The target is a carboxypeptidase regulatory-like domain-containing protein from a Planctomycetota bacterium.

Target sequence: MRSRLAPVASVLAACLLLTGCQRIANVSGTVRVDGKPAKGLIVVFDPQATDAPRGVATTEGDGRYTVRRLGPGAKSGVPIGSYAVKVMADADNPASPKVPASYASGSALSFEVKGGGNTFDIDISNK

Starting nanobody, numbered sequentially along the chain: EVQLLESGGGLVQPGGSLRLSCAASGFPGRTIVMSWVRQAPGKGPEWVSGIFASGGTTYYADSVKGRFTISRDNSKNTLYLQMNSLRAEDTAVYYCAKYDIDDSSSSIIEYRGQGTLVTVSS

Here is the predicted structure of the unmutated complex.
Amino acid sequence: MRSRLAPVASVLAACLLLTGCQRIANVSGTVRVDGKPAKGLIVVFDPQATDAPRGVATTEGDGRYTVRRLGPGAKSGVPIGSYAVKVMADADNPASPKVPASYASGSALSFEVKGGGNTFDIDISNK
Amino acid sequence: EVQLLESGGGLVQPGGSLRLSCAASGFPGRTIVMSWVRQAPGKGPEWVSGIFASGGTTYYADSVKGRFTISRDNSKNTLYLQMNSLRAEDTAVYYCAKYDIDDSSSSIIEYRGQGTLVTVSS
């Protein structure tokens, strides 16, 4: 082993010691209300980590959503970590179905975002 | 075209108050959320507070909870940030950000103003 190769190991060790390196992961899923795919809902991923950005999405005609983080450019994905998940109707969208208020404030939904692709399907009952 | 114009920044002593305003015009899509984002010298952007257009639910960064209040007046397309008990670490350029959905593509688009400077110094 050549003694002049130490700088490469030092660079790798320095990167591994930087505790502020966050990994961004994609999150998607489908929202159903009373068994039917639901268009026009707002999905919020509210991080438990103090400085992590919030994720937001809207559901498409097949109920699918893809999370983007609030911040510059509304970029796809959110940091790895734990999230409280909230779903709310968009009162300004006539296609938005009714959602119980309990899915927003005091929501029991949670999701752990991990490296790689994440899928979180949400089933809402109005009963 | 979406235009966002912030105002109300200035120099204030620690413990003081300021009220920021953001006048928004041109709404090509449906607004999901409006937010305040700040950037201190030499640092990356930090999300401060947000308010959802539908339902008015508000969110705050932990560093500002209890001191800052976000609000909006939909009839005037104006976003506000009331900042109380200001600290030196609140010194930053404050930007208004608006997140719209494009119904044709379901994309989320961010619009951002030019910012207003807040300096908290004795």

Every structure and every effect on binding below is a computational prediction, not a measurement.

## Step 1: Two CDR3 positions

What does Ser106Asn + Glu110Ser do to the starting nanobody?

Result: Predicted affinity is far lower. Originally, Ser106 rests against target Glu60, while Glu110 lies along target Pro72 and Gly73 and hydrogen-bonds to the Gly73 backbone. The variant cannot be placed reliably on the target, and neither mutation can be blamed alone. The starting design remains the current lead.

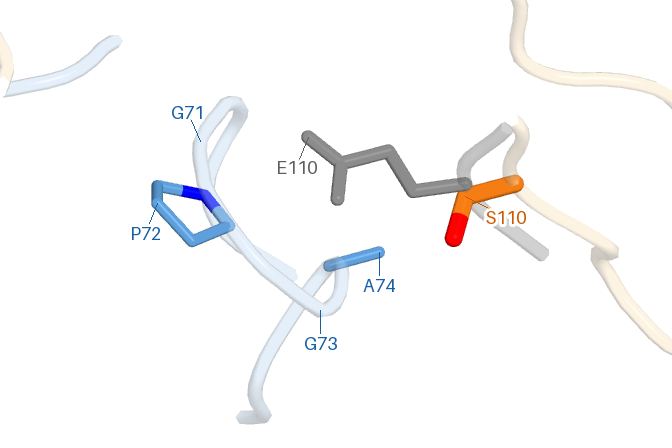
Glu110Ser laid onto the starting pose, with the old side chain gray, the new one orange and target residues Gly71 to Ala74 blue. Throughout, dashed lines are the polar contacts of just the one model drawn; the text follows the consensus of the predictions, so the two can differ.

## Step 2: An acid at 107

How does Ser107Asp, a new negative charge in CDR3, fare?

Result: The calculation rates it about level with the current lead. Ser107 has no consistent partner, whereas the aspartate forms a salt bridge with target Arg68. The cost of stripping water from both charges may offset their attraction. The mutation is not kept.

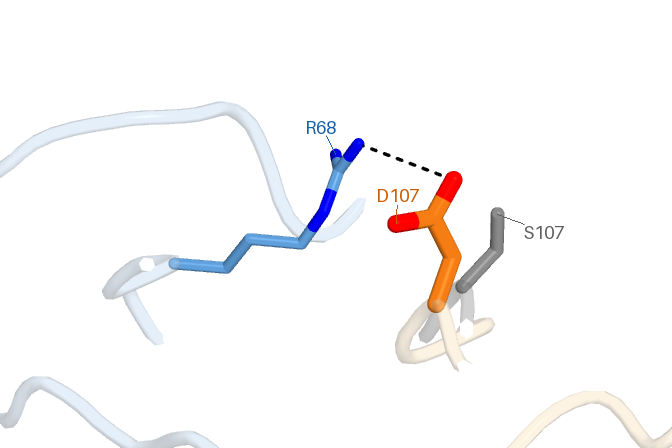
Ser107Asp beside target Arg68.

## Step 3: Leucine in CDR2

What follows when Thr57Leu replaces a small polar side chain with a hydrophobic one?

Result: The variant outperforms the current lead in silico. Thr57 makes no lasting contact, but leucine reaches target Met88, probably burying nonpolar surface on both side chains. Thr57Leu is carried forward.

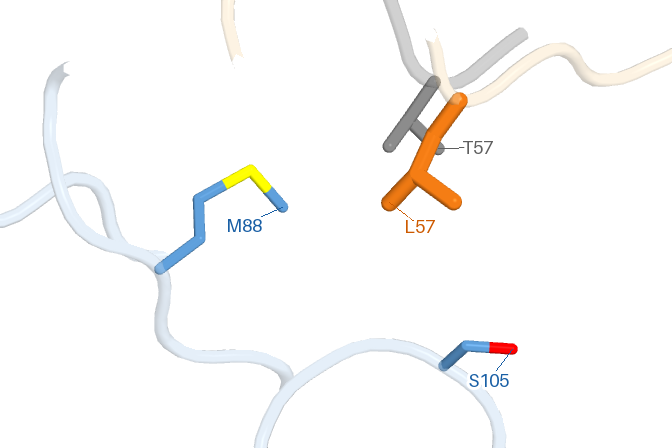
Thr57Leu with target Met88 and Ser105.

## Step 4: Moving a charge

How does Ser107Asp + Glu110Tyr compare with the new current lead?

Result: It is strongly disfavored by the calculation. Asp107 only grazes target Arg68, as the serine does in the current lead. Tyr110 spreads over target Gly71, Pro72 and Gly73 but lacks glutamate's hydrogen bond to the Gly73 backbone. That loss is a plausible cause, though the pair does not isolate it.

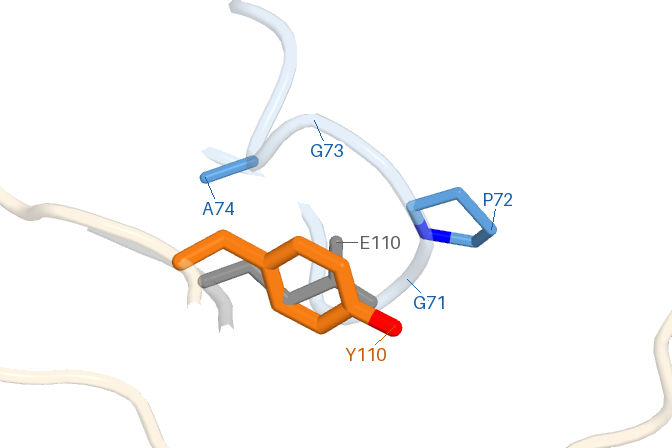
Glu110Tyr against target residues Gly71 to Ala74.

## Step 5: Acid to amide

Does Glu110Gln, which keeps the shape but removes the charge, make a difference?

Result: Predicted affinity drops sharply. Glutamate touches target Pro72 and bonds to the Gly73 backbone, while the glutamine variant yields no trustworthy pose. Since the two are so alike in size, the carboxylate itself seems to matter, perhaps as the stronger hydrogen-bond acceptor.

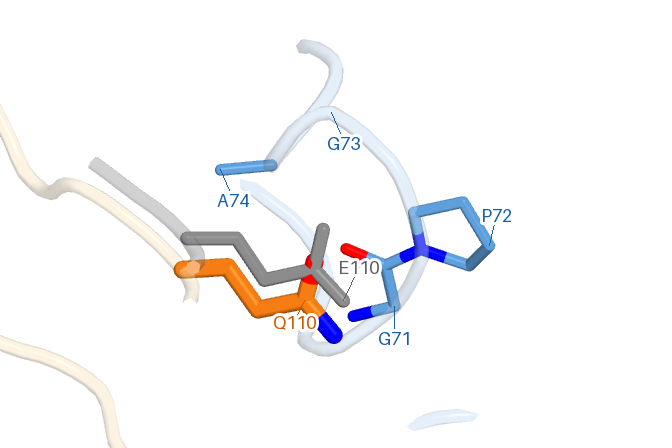
Glu110Gln near target Gly71, Pro72, Gly73 and Ala74.

## Step 6: Serine at 99

What is the effect of Tyr99Ser in CDR3?

Result: This variant underperforms in silico by a wide margin. Tyr99 lies against target Leu70, Gly71 and Ala74 and hydrogen-bonds to the Gly71 backbone. Serine merely brushes Leu70, its hydroxyl apparently too short a reach for the bond. New contacts from Phe52 to target Met88 and from Glu110 to target Gly71 do not compensate.

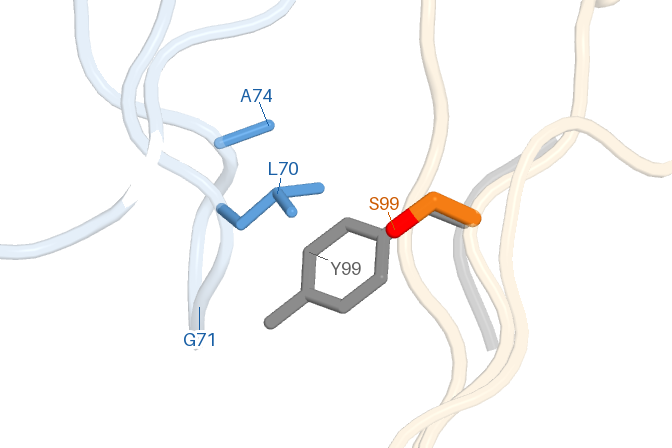
Tyr99Ser with target Leu70, Gly71 and Ala74.

## Step 7: Proline and phenylalanine

Where does Tyr59Pro + Ile101Phe, spanning CDR2 and CDR3, leave the design?

Result: Predicted affinity is essentially unchanged, and the current lead stays. Position 59 still meets target Arg54, and position 101 still meets target Thr58. Elsewhere, Arg30 picks up target Asn93 and Val33 loses target Leu70. Both mutated positions look tolerant, although opposing effects could be cancelling.

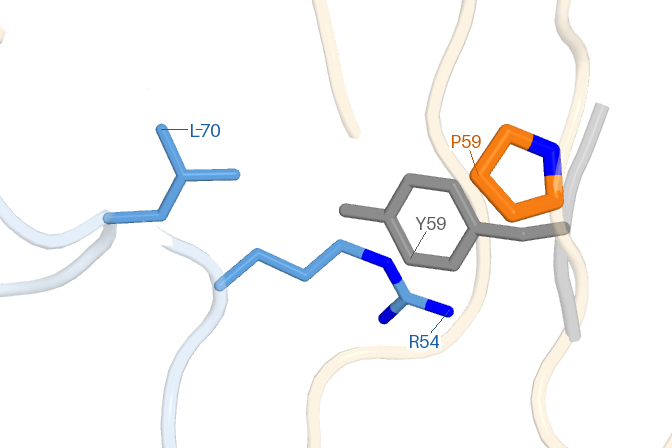
Tyr59Pro beside target Arg54 and Leu70.

## Step 8: Tyrosine at 110

What does Glu110Tyr do by itself?

Result: The calculation disfavors it. Tyrosine covers the target loop from Gly71 to Ala74 but gives up the Gly73 hydrogen bond. Framework residues Val37 and Pro45 reach target Pro72 and Ile32 reaches target Thr58, while Val33 leaves target Leu70. Broader contact appears to be a poor substitute for a well-placed carboxylate.

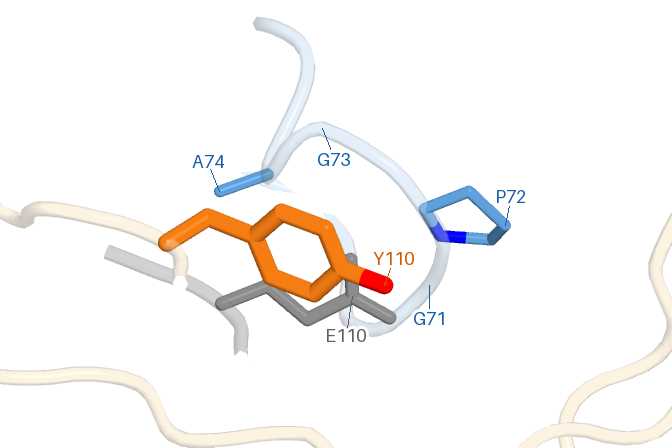
Glu110Tyr along the target loop from Gly71 to Ala74.

## Step 9: Relocating an arginine

How does the design respond to Arg30Ile + Ser54Arg, in CDR1 and CDR2?

Result: Predicted affinity is much lower. Arg30 forms a salt bridge with target Asp90 and touches Asp92, and isoleucine holds neither. Ser54 hydrogen-bonds to the backbone of target Ala89 and Ala91, whereas arginine only skims these and Met88, though Phe52 gains contact with that methionine. Both mutations remove polar links to one target loop, so either could be responsible.

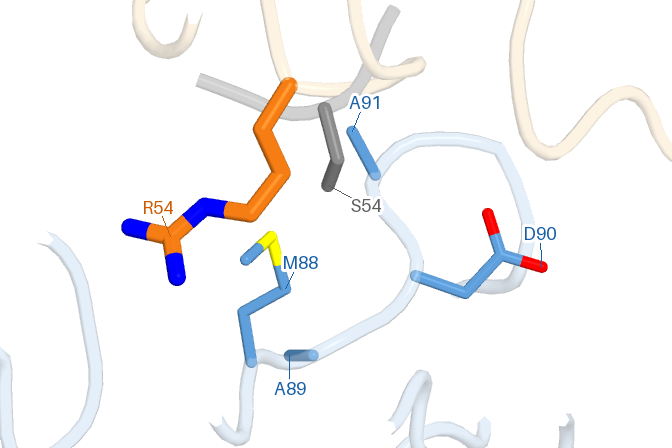
Ser54Arg with target Met88, Ala89, Asp90 and Ala91.

## Step 10: Leucine and glutamate

What comes of Tyr99Leu + Ser107Glu?

Result: The pair heavily underperforms the current lead in silico. No dependable pose emerges, so it is unclear whether Glu107 improves on serine's faint contact with target Arg68. Leucine has no hydroxyl to reproduce tyrosine's bond to target Gly71, and step 6 makes position 99 the likelier cause.

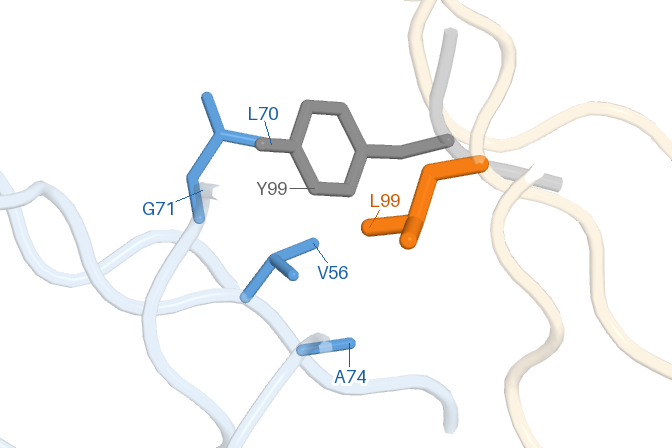
Tyr99Leu among target Val56, Leu70, Gly71 and Ala74.

## Step 11: Positions 31 and 110

Which way does Thr31Arg + Glu110Thr move the prediction?

Result: Computed affinity falls steeply. In the current lead, Thr31 sits at the edge of target Asp92 and Glu110 engages target Pro72 and Gly73. The variant's placement is too uncertain to read new contacts. Threonine is short and uncharged, which fits the earlier losses at 110, but Arg31 may contribute.

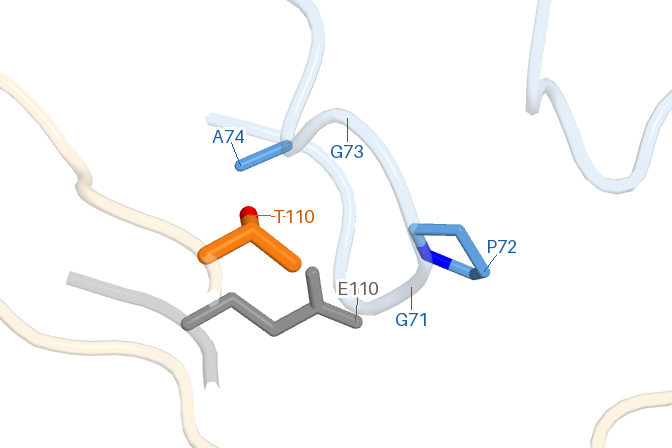
Glu110Thr next to target residues Gly71 to Ala74.

## Step 12: One smaller, one larger

How does Arg30Ser + Tyr59Trp compare?

Result: It underperforms in silico. Ser30 loses the salt bridge and only just reaches target Asp90 and Asp92, while Trp59 leans on target Arg54 as tyrosine does. Thr31 gains a backbone hydrogen bond to target Asp92, and Trp47 meets target Gly71. Together with step 9, this suggests that Arg30 is useful, although it is never changed alone.

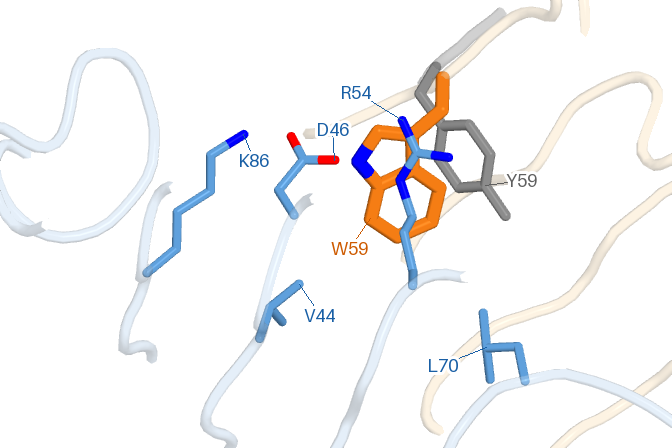
Tyr59Trp with target Val44, Asp46, Arg54, Leu70 and Lys86.

## Step 13: Valine and aspartate

What happens with Ala53Val + Ser107Asp?

Result: The calculation favors the pair, and both mutations join Leu57 in the current lead. Asp107 turns a marginal contact with target Arg68 into a salt bridge, and Val53 lightly touches target Asp92 where alanine has no regular partner. Arg30 gains target Asn93, and Val33 loses target Leu70. Because Ser107Asp alone is neutral in step 2, the gain may depend on Val53 or on the Leu57 background.

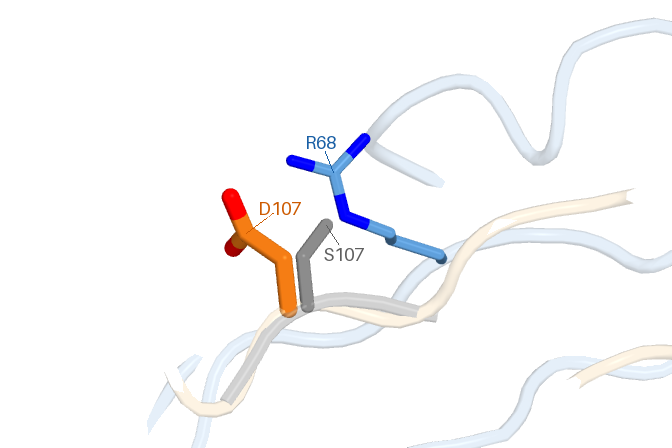
Ser107Asp and target Arg68.

## Step 14: Glycine and tyrosine

How does Ser106Gly + Glu110Tyr behave in this updated design?

Result: Predicted affinity is far below that of the current lead. Position 106 stays in glancing contact with target Thr58 and Glu60. Tyr110 keeps target Pro72 and Gly73 but again loses the backbone bond, and added contacts from binder Val33, Pro45 and Phe52 do not make up the difference. Glycine may also loosen CDR3.

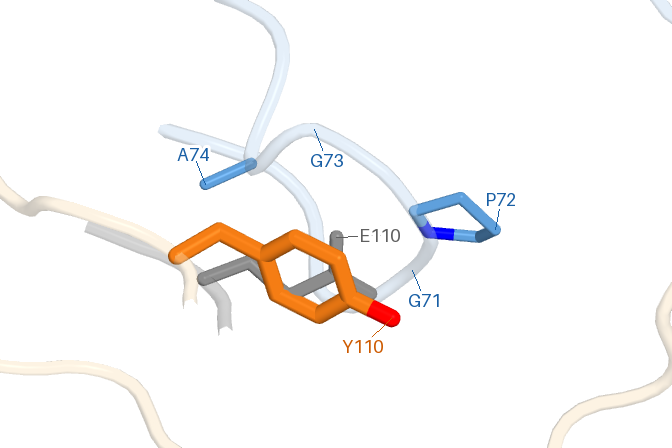
Glu110Tyr with target Gly71, Pro72, Gly73 and Ala74.

## Step 15: Histidine and serine

What does Ser54His + Ile101Ser bring?

Result: Predicted affinity is higher, and both mutations are kept. His54 trades serine's bond to the target Ala91 backbone for hydrogen bonds to Asp90 and Asp92, nestling against all three residues. Ser101 replaces nonpolar contact with a hydrogen bond to target Thr58. Leu57 gains contact with target Met88 and Ser105, while Ile108 loses target Ala57. Both new side chains seem suited to their polar partners, so the credit cannot be divided.

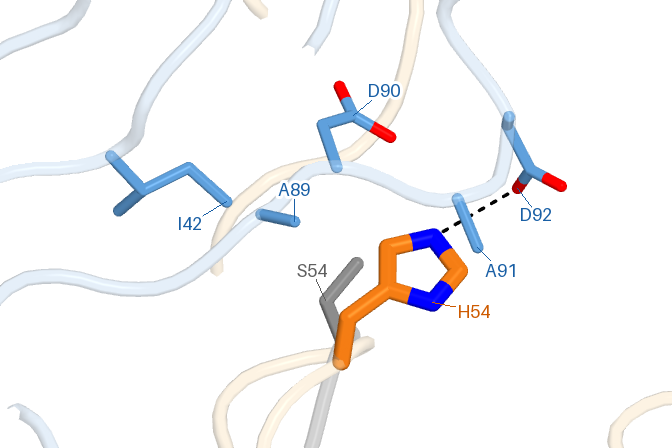
Ser54His with target Ile42 and Ala89 to Asp92.

## What this target wants

The best design carries Ala53Val + Ser54His + Thr57Leu + Ile101Ser + Ser107Asp. It far outperforms the start in silico, and its interface is predicted with confidence.

Final sequence: EVQLLESGGGLVQPGGSLRLSCAASGFPGRTIVMSWVRQAPGKGPEWVSGIFVHGGLTYYADSVKGRFTISRDNSKNTLYLQMNSLRAEDTAVYYCAKYDSDDSSSDIIEYRGQGTLVTVSS

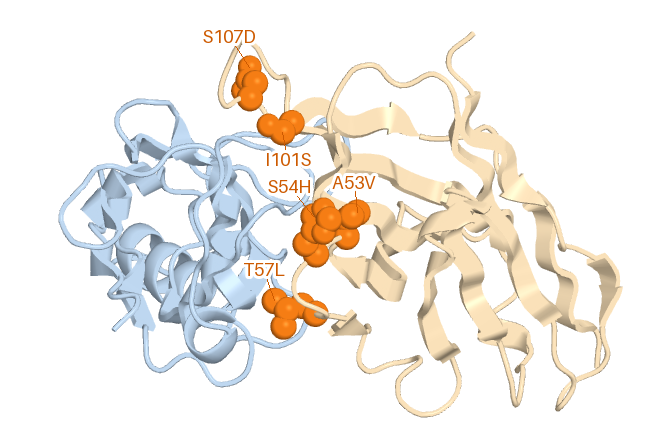
The final complex, with the target pale blue, the binder pale orange and side chains that differ from the start as orange spheres.

The predictions most clearly favor keeping binder Tyr99 and Glu110, which lie against the target's Leu70 to Ala74 loop and hydrogen-bond to its backbone. Every variant that replaces either is disfavored, even with glutamine at 110.

On the target's strands, the modelled interface is largely hydrophobic: binder Ile32, Phe52, Leu57 and Ile108 cover target Ile42, Val44, Val56 and Met88. Only position 57 is tested here, and it prefers leucine to threonine.

Around these contacts, the calculation favors complementary polar groups: His54 for target Asp90 and Asp92, Ser101 for target Thr58, and Asp107 for target Arg68, alongside Val53. These gains all come from paired mutations, so individual contributions are uncertain. Position 59 appears more permissive.

The predictions argue against shrinking Tyr99 or trading the Glu110 carboxylate for a larger contact surface and, more tentatively, against removing Arg30 or placing arginine at 54.